User: How does this nanobody sit on its target, putative paraquat-inducible protein A from Sphingomonadaceae?

Target: MSFPNETLDAAHRHSANHKAELERSEVCGCFFCEKAFAVKDIAEWVDDESGTALCPRCGVDAVIGSASGFPVADAKFIGAMRERWFN

Starting design: QVQLVESGGGLVQPGGSLRLSCAASGSTFDIDIMGWYRQAPGEQRESVASMKNDGHTNYADSVKGRFTISRDNAKNTVALQMNSLKPEDTAVYYCHAIERIDDRATAYWGQGTQVTVSS

Co-folded model of the target and the binder:
Amino acid sequence: MSFPNETLDAAHRHSANHKAELERSEVCGCFFCEKAFAVKDIAEWVDDESGTALCPRCGVDAVIGSASGFPVADAKFIGAMRERWFN
Amino acid sequence: QVQLVESGGGLVQPGGSLRLSCAASGSTFDIDIMGWYRQAPGEQRESVASMKNDGHTNYADSVKGRFTISRDNAKNTVALQMNSLKPEDTAVYYCHAIERIDDRATAYWGQGTQVTVSS
């Protein structure tokens, strides 16, 4: 089961400047450490225009929220994102 | 290729301190994140502390207030000051770095240094 590169690239665009989207998300996923968490667990934000989350589990700015429409809690999806972006 | 070399591990009594150091060499691009993971026998490797090149830090809840991460971006070095050590801090500690090229990244790991906290 694989995901097209276009899908993985589109999802990556939701990994920064995304505070409002994360605040609407039921669940967030990190595509470096592959863990899921709630937006309330995010403690650190990069001081940019719209806010970029740092993963509360590993500190990497690799967070995507479910409000993006991508399956951020799906281990296969998150694993594919890791392979594409942290190879 | 980036190579990570750790030092500073050892045996220490509970309540003691150790300072871990790590240097990265061979980097041709930005090292975005440097930090430490640890792994005790039979357990998964877990993030302990990390620091982005902009100074943002992350700490595991179990080490907050006891461990302090510091970083020298010019030398690509990172250190972990570990105070008030407890037996549950016993693990192999791995230096970790993420080198970023545009939007893509590569994660690197050191060979690990043993920290043992025992009376």

Expert: All structures and binding changes here are computed predictions, not observations. Numbering runs sequentially along each chain.

The binder's CDR3 lies along the target's C-terminal end, where Ala105 forms backbone hydrogen bonds with target Trp85 and Asn87. Binder His96, Ile98 and Ala107 gather around target Phe32, while CDR2 covers the target loop from Leu54 to Asp61. Binder Lys52 and Arg100 both form salt bridges with that aspartate.

User: Where does Thr106Arg stand relative to the start?

Expert: Far behind in predicted binding. Binder Thr106 rests against target Asn87, but with arginine the complex cannot be placed reliably. The long side chain may not fit there.

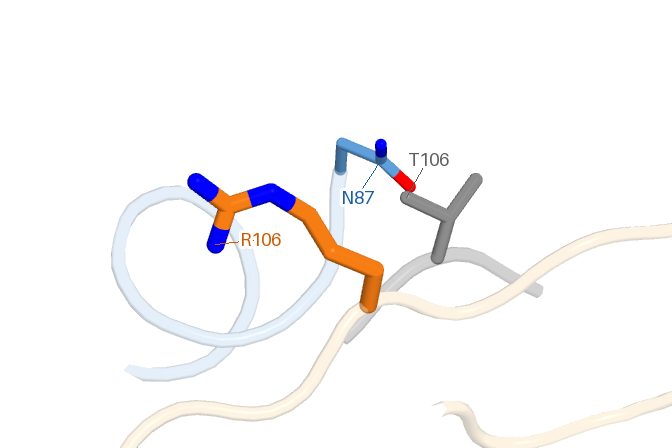
Thr106Arg beside target Asn87, with the old side chain gray, the new one orange and target residues blue. Dashes in these pictures mark polar contacts in a single prediction; the text counts only contacts that most of the models share.

User: Should Ala105Gly count as an upgrade or a downgrade?

Expert: A predicted upgrade, and it becomes the working design. Glycine keeps the backbone bonds to target Trp85 and Asn87 but gives up alanine's contact with target Phe86. The contacts don't explain the gain.

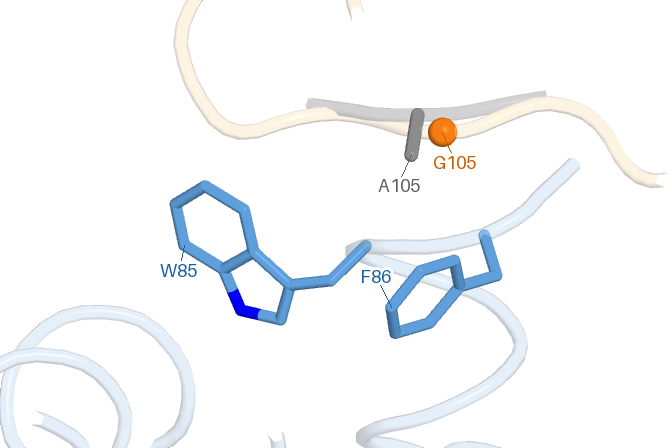
Ala105Gly with target Trp85 and Phe86.

User: Is Asn58Gln/Arg100Leu likely to make the binder stickier?

Expert: No, it is predicted to be far less sticky. Binder Asn58 touches target Gly59 and Arg100 pairs with target Asp61, whereas the variant has no dependable binding arrangement. Leucine cannot form that salt bridge, a plausible cause, though glutamine may contribute.

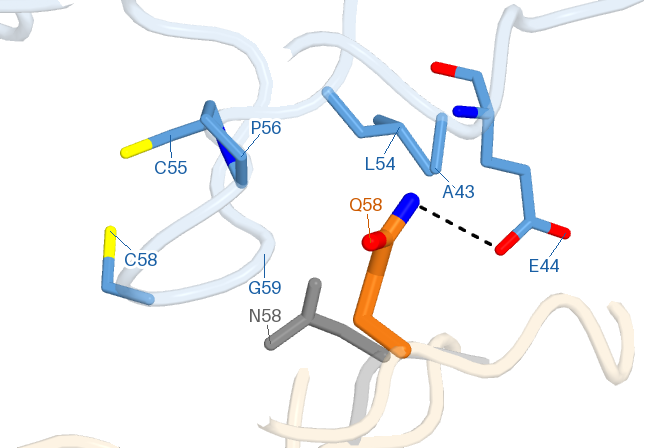
Asn58Gln near target Pro56, Cys58 and Gly59.

User: Is binding preserved, improved or reduced following Lys52His/Gly105Tyr?

Expert: Greatly reduced, in the prediction. Lysine lies against target Leu54 and pairs with Asp61, while the shorter, mostly neutral histidine only grazes them. Tyrosine keeps the backbone bonds and reaches target Phe86. The lost charge pair may be responsible, but so may tyrosine's bulk.

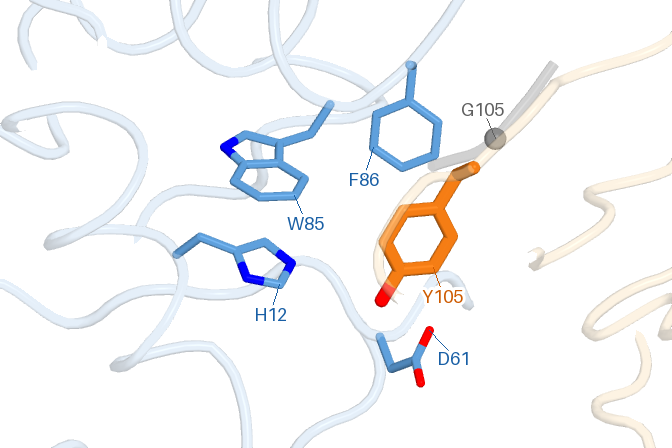
Gly105Tyr with target His12, Asp61, Trp85 and Phe86.

User: Should I prioritize Arg104Ser/Gly105Pro?

Expert: No, predicted binding falls sharply, and no trustworthy complex emerges. Serine is probably too short to replace arginine against target Trp85. Proline lacks an amide hydrogen, so it could also disrupt glycine's backbone pairing with the target.

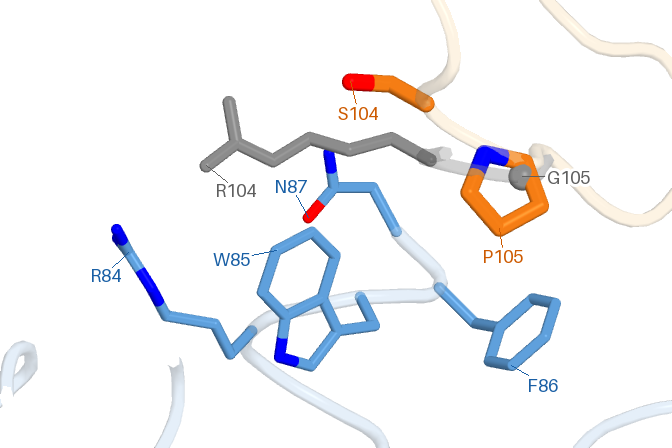
Arg104Ser/Gly105Pro laid onto the earlier design's pose, beside target Arg84 through Asn87.

User: Suppose someone swaps in Ser50Met/Arg104Ser. Is that an upgrade?

Expert: No, a large predicted downgrade, with the binder's placement uncertain. Binder Ser50 hydrogen-bonds to the backbone of target Cys58, which methionine's side chain cannot do, and Arg104 leans on target Trp85. Both variants containing Arg104Ser fare badly, but neither isolates it.

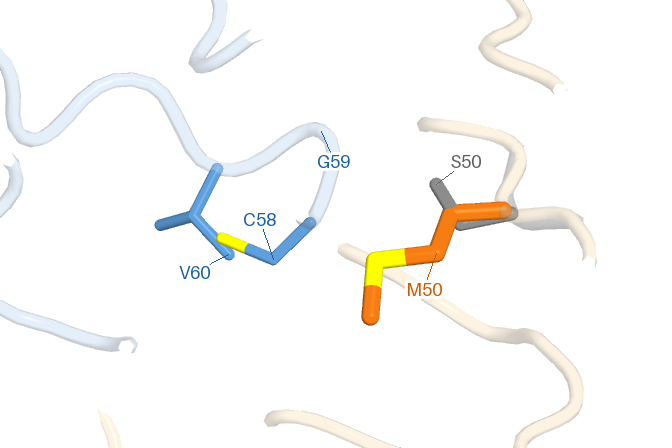
Ser50Met overlaid on the earlier design's pose, near target Cys58, Gly59 and Val60.

User: Where does Asp103Tyr/Ala107Met stand against the working design?

Expert: Far behind, as modelled. Tyrosine keeps aspartate's contact with target His12 and adds Trp85, while methionine touches target Phe32 just as alanine does. These contacts leave the drop unexplained.

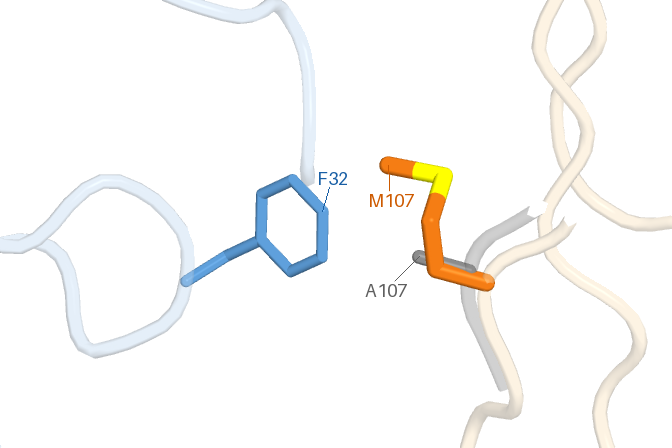
Ala107Met beside target Phe32.

User: Is Thr57Val/Arg100Gln a step up or down?

Expert: A long step down in predicted binding, without a reliable docked structure. Binder Thr57 only brushes target Glu44, so losing the salt bridge from Arg100 to target Asp61 seems the likelier cause. That fits the leucine result, although both replacements come with a second substitution.

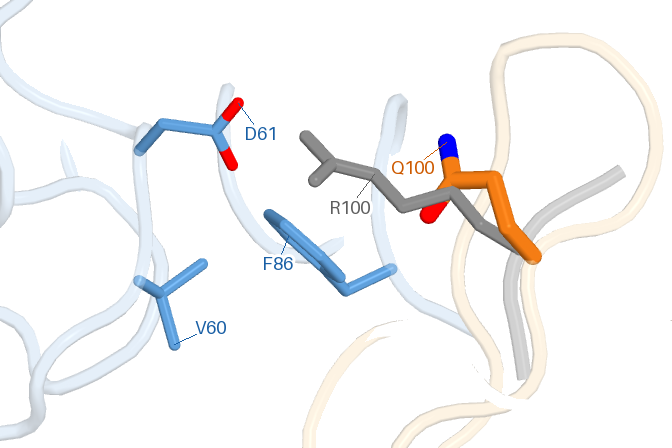
Arg100Gln superimposed on the earlier design's pose, with target Val60, Asp61 and Phe86.

User: Is His96Tyr likely to tighten binding?

Expert: No, binding is expected to weaken. Either ring sits against target Phe32, and binder Asn58 even gains contacts with target Pro56 and Cys58. The larger ring may fit less well, but the contacts show no clear cause.

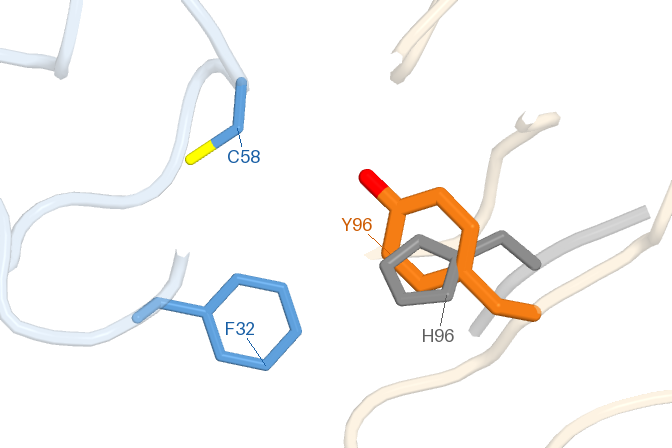
His96Tyr with target Phe32 and Cys58.

User: What happens to binding following Lys52Arg/Gly105Arg?

Expert: It is predicted to improve, and both substitutions enter the working design. Arg52 retains lysine's contact with target Leu54 and its salt bridge to Asp61. Arg105 keeps glycine's backbone bonds, lies against target Phe86, and engages target Asp61 through a salt bridge and a hydrogen bond to its backbone.

Elsewhere, binder Ser47 and Asn58 gain contacts with target Cys58, Asn58 bonds to the backbone of target Pro56, and binder His56 loses its bond to target Trp45. Arginine plausibly suits position 105 because its stem can cover an aromatic ring while its tip reaches an acid, but the credit belongs to the pair.

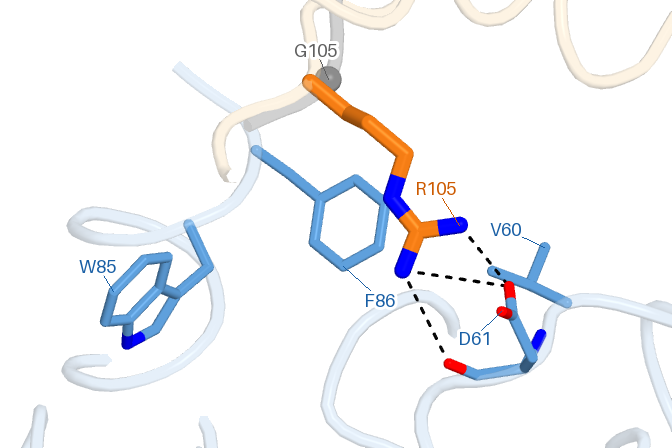
Gly105Arg with target Val60, Asp61, Trp85 and Phe86.

User: Does Ser50His/Asn58Tyr deserve priority?

Expert: No, computed binding falls. Histidine preserves serine's hydrogen bond to target Cys58. Tyrosine still touches target Cys58 and Gly59 but loses asparagine's bond to Pro56. Two larger side chains together may crowd this loop.

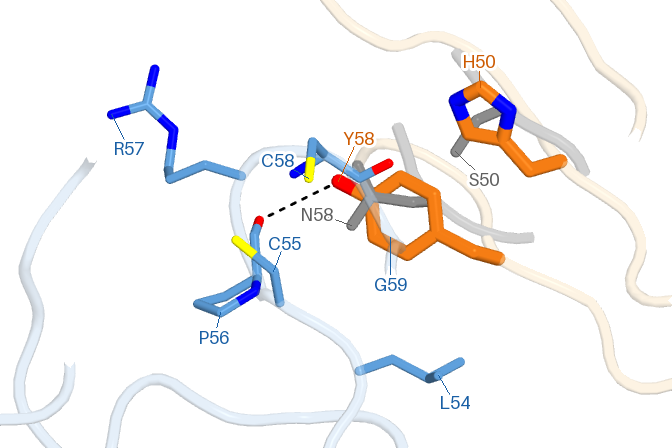
Ser50His/Asn58Tyr along target Leu54 through Gly59.

User: Would swapping in Asn58Phe/Arg105Gly be an upgrade?

Expert: No, the prediction is more of a wash, so the working design stays. Phenylalanine trades the bond to target Pro56 for contact across Arg57, Cys58 and Gly59, and binder Ser50 loses its hydrogen bond. Glycine gives up target Asp61 and Phe86. A gain at one position may offset a loss at the other.

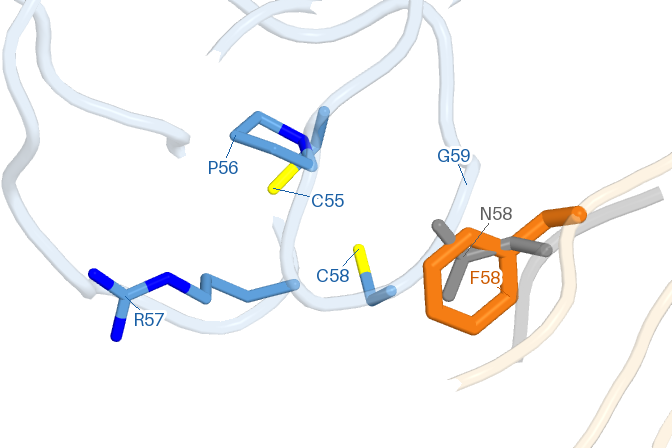
Asn58Phe beside target Cys55 through Gly59.

User: Where does Arg105His stand?

Expert: Far behind the working design in predicted binding. Histidine still meets target Phe86 but loses both links to Asp61 and the backbone bond to Asn87. Since glycine is tolerated without reaching Asp61, the disturbed backbone pairing may matter alongside the lost charge.

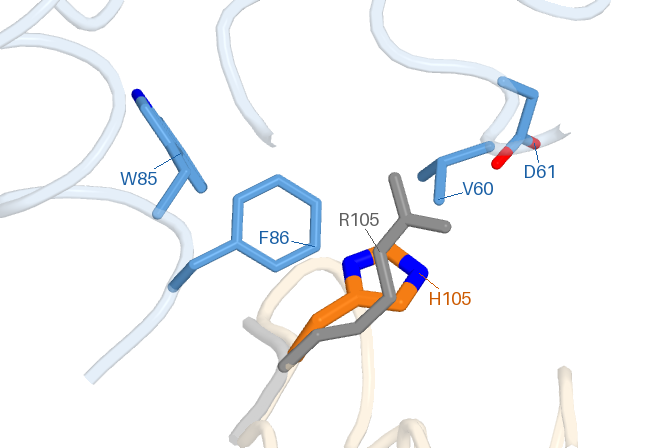
Arg105His with target Val60, Asp61, Trp85 and Phe86.

User: Should Asn58Phe/Ala107Glu count as an upgrade or a downgrade?

Expert: A predicted upgrade, and both substitutions carry forward. Phenylalanine again spreads over target Arg57, Cys58 and Gly59, while the bond to Pro56 goes, as do the links from binder Ser47 and Ser50 to target Cys58. Glutamate keeps alanine's contact with target Phe32 and adds a salt bridge to Arg82. That charge pair is a plausible benefit, though glutamate is not tested alone.

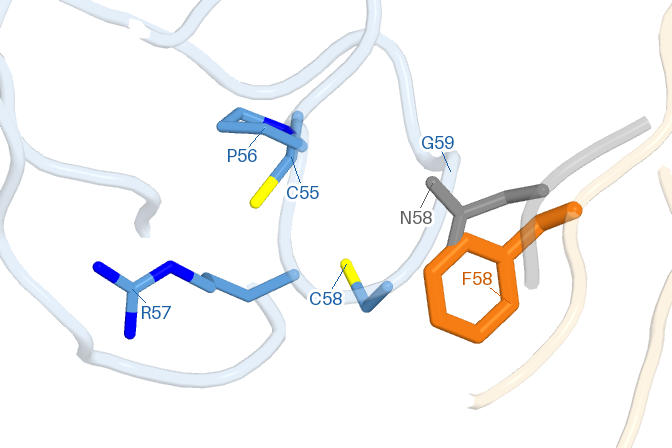
Asn58Phe with target Pro56, Arg57, Cys58 and Gly59.

User: Is Asp32Phe/Phe58Val likely to be stickier?

Expert: No, much less sticky, by prediction. At binder position 32, phenylalanine replaces a like-charge encounter with target Asp61 with nonpolar contact. Valine touches target Glu44, Pro56 and Gly59 but leaves Arg57 and Cys58. Although binder Ser50 and His56 regain hydrogen bonds, Arg104 loses its packing against target Trp85 and Arg105 its bond to the backbone of target Asp61. A greasy ring beside that acid, or the smaller side chain at 58, could be costly.

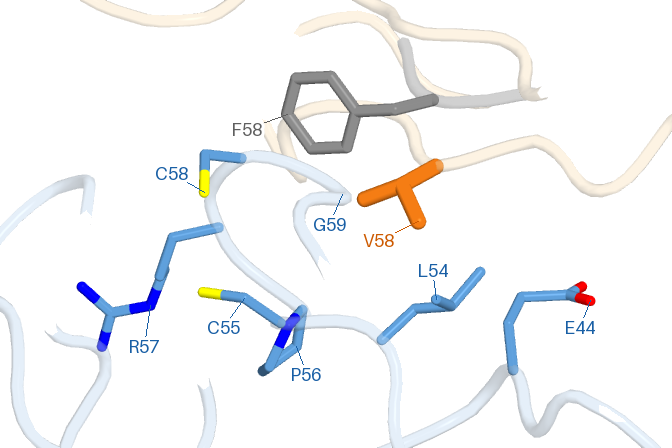
Phe58Val near target Glu44 and Leu54 through Gly59.

User: Is binding preserved, improved or reduced with Arg105Gln/Glu107Arg?

Expert: Sharply reduced, as computed. Glutamine retains the backbone pairing and the contact with target Phe86 but loses Asp61. Arg107 keeps target Phe32 and adds contacts with Phe86 and Asn87, yet puts a positive charge beside target Arg82. Two lost salt bridges and the new repulsion probably outweigh the additions.

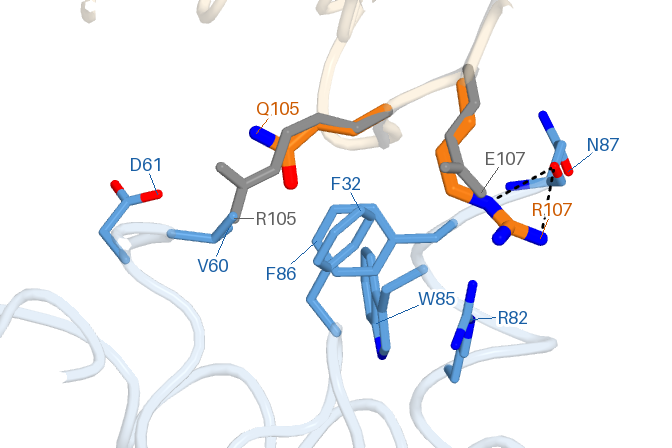
Arg105Gln/Glu107Arg with target Phe32, Asp61, Arg82, Phe86 and Asn87.

User: Which design is best overall?

Expert: The one carrying Lys52Arg/Asn58Phe/Ala105Arg/Ala107Glu. It is predicted to bind far better than the start, with a confidently modelled interface.

Final design: QVQLVESGGGLVQPGGSLRLSCAASGSTFDIDIMGWYRQAPGEQRESVASMRNDGHTFYADSVKGRFTISRDNAKNTVALQMNSLKPEDTAVYYCHAIERIDDRRTEYWGQGTQVTVSS

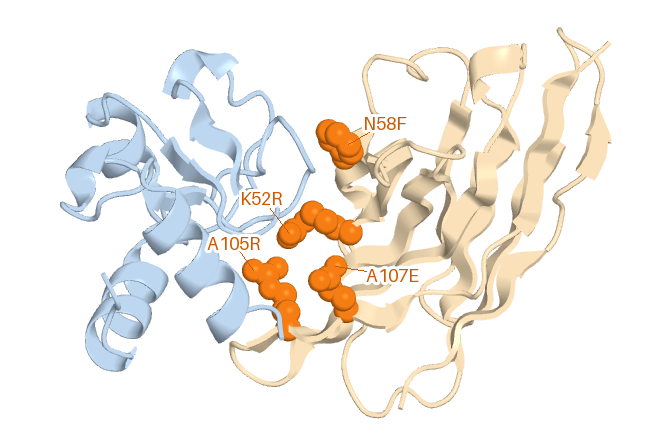
The final complex, with the target pale blue, the binder pale orange and side chains that differ from the start as orange spheres.

User: What does this target want from a binder?

Expert: The predictions favor positive charge around target Asp61, supplied by arginines at binder positions 52, 100 and 105, and a glutamate at 107 facing target Arg82. They favor intact backbone pairing between position 105 and target Trp85 and Asn87, with glycine a workable alternative to arginine there. For packing, they favor binder Phe58 across target Arg57 to Gly59, binder His96 and Ile98 against target Phe32, and binder Arg104 on target Trp85.

Single substitutions argue against arginine at binder position 106, tyrosine at 96 and histidine at 105. With less certainty, paired substitutions argue against removing the positive charge at 52, 100 or 104, enlarging Ser50, or placing proline at 105 or arginine at 107. Extra contacts alone do not ensure better predicted binding, which appears to depend more on matched charges and an undisturbed CDR3 backbone.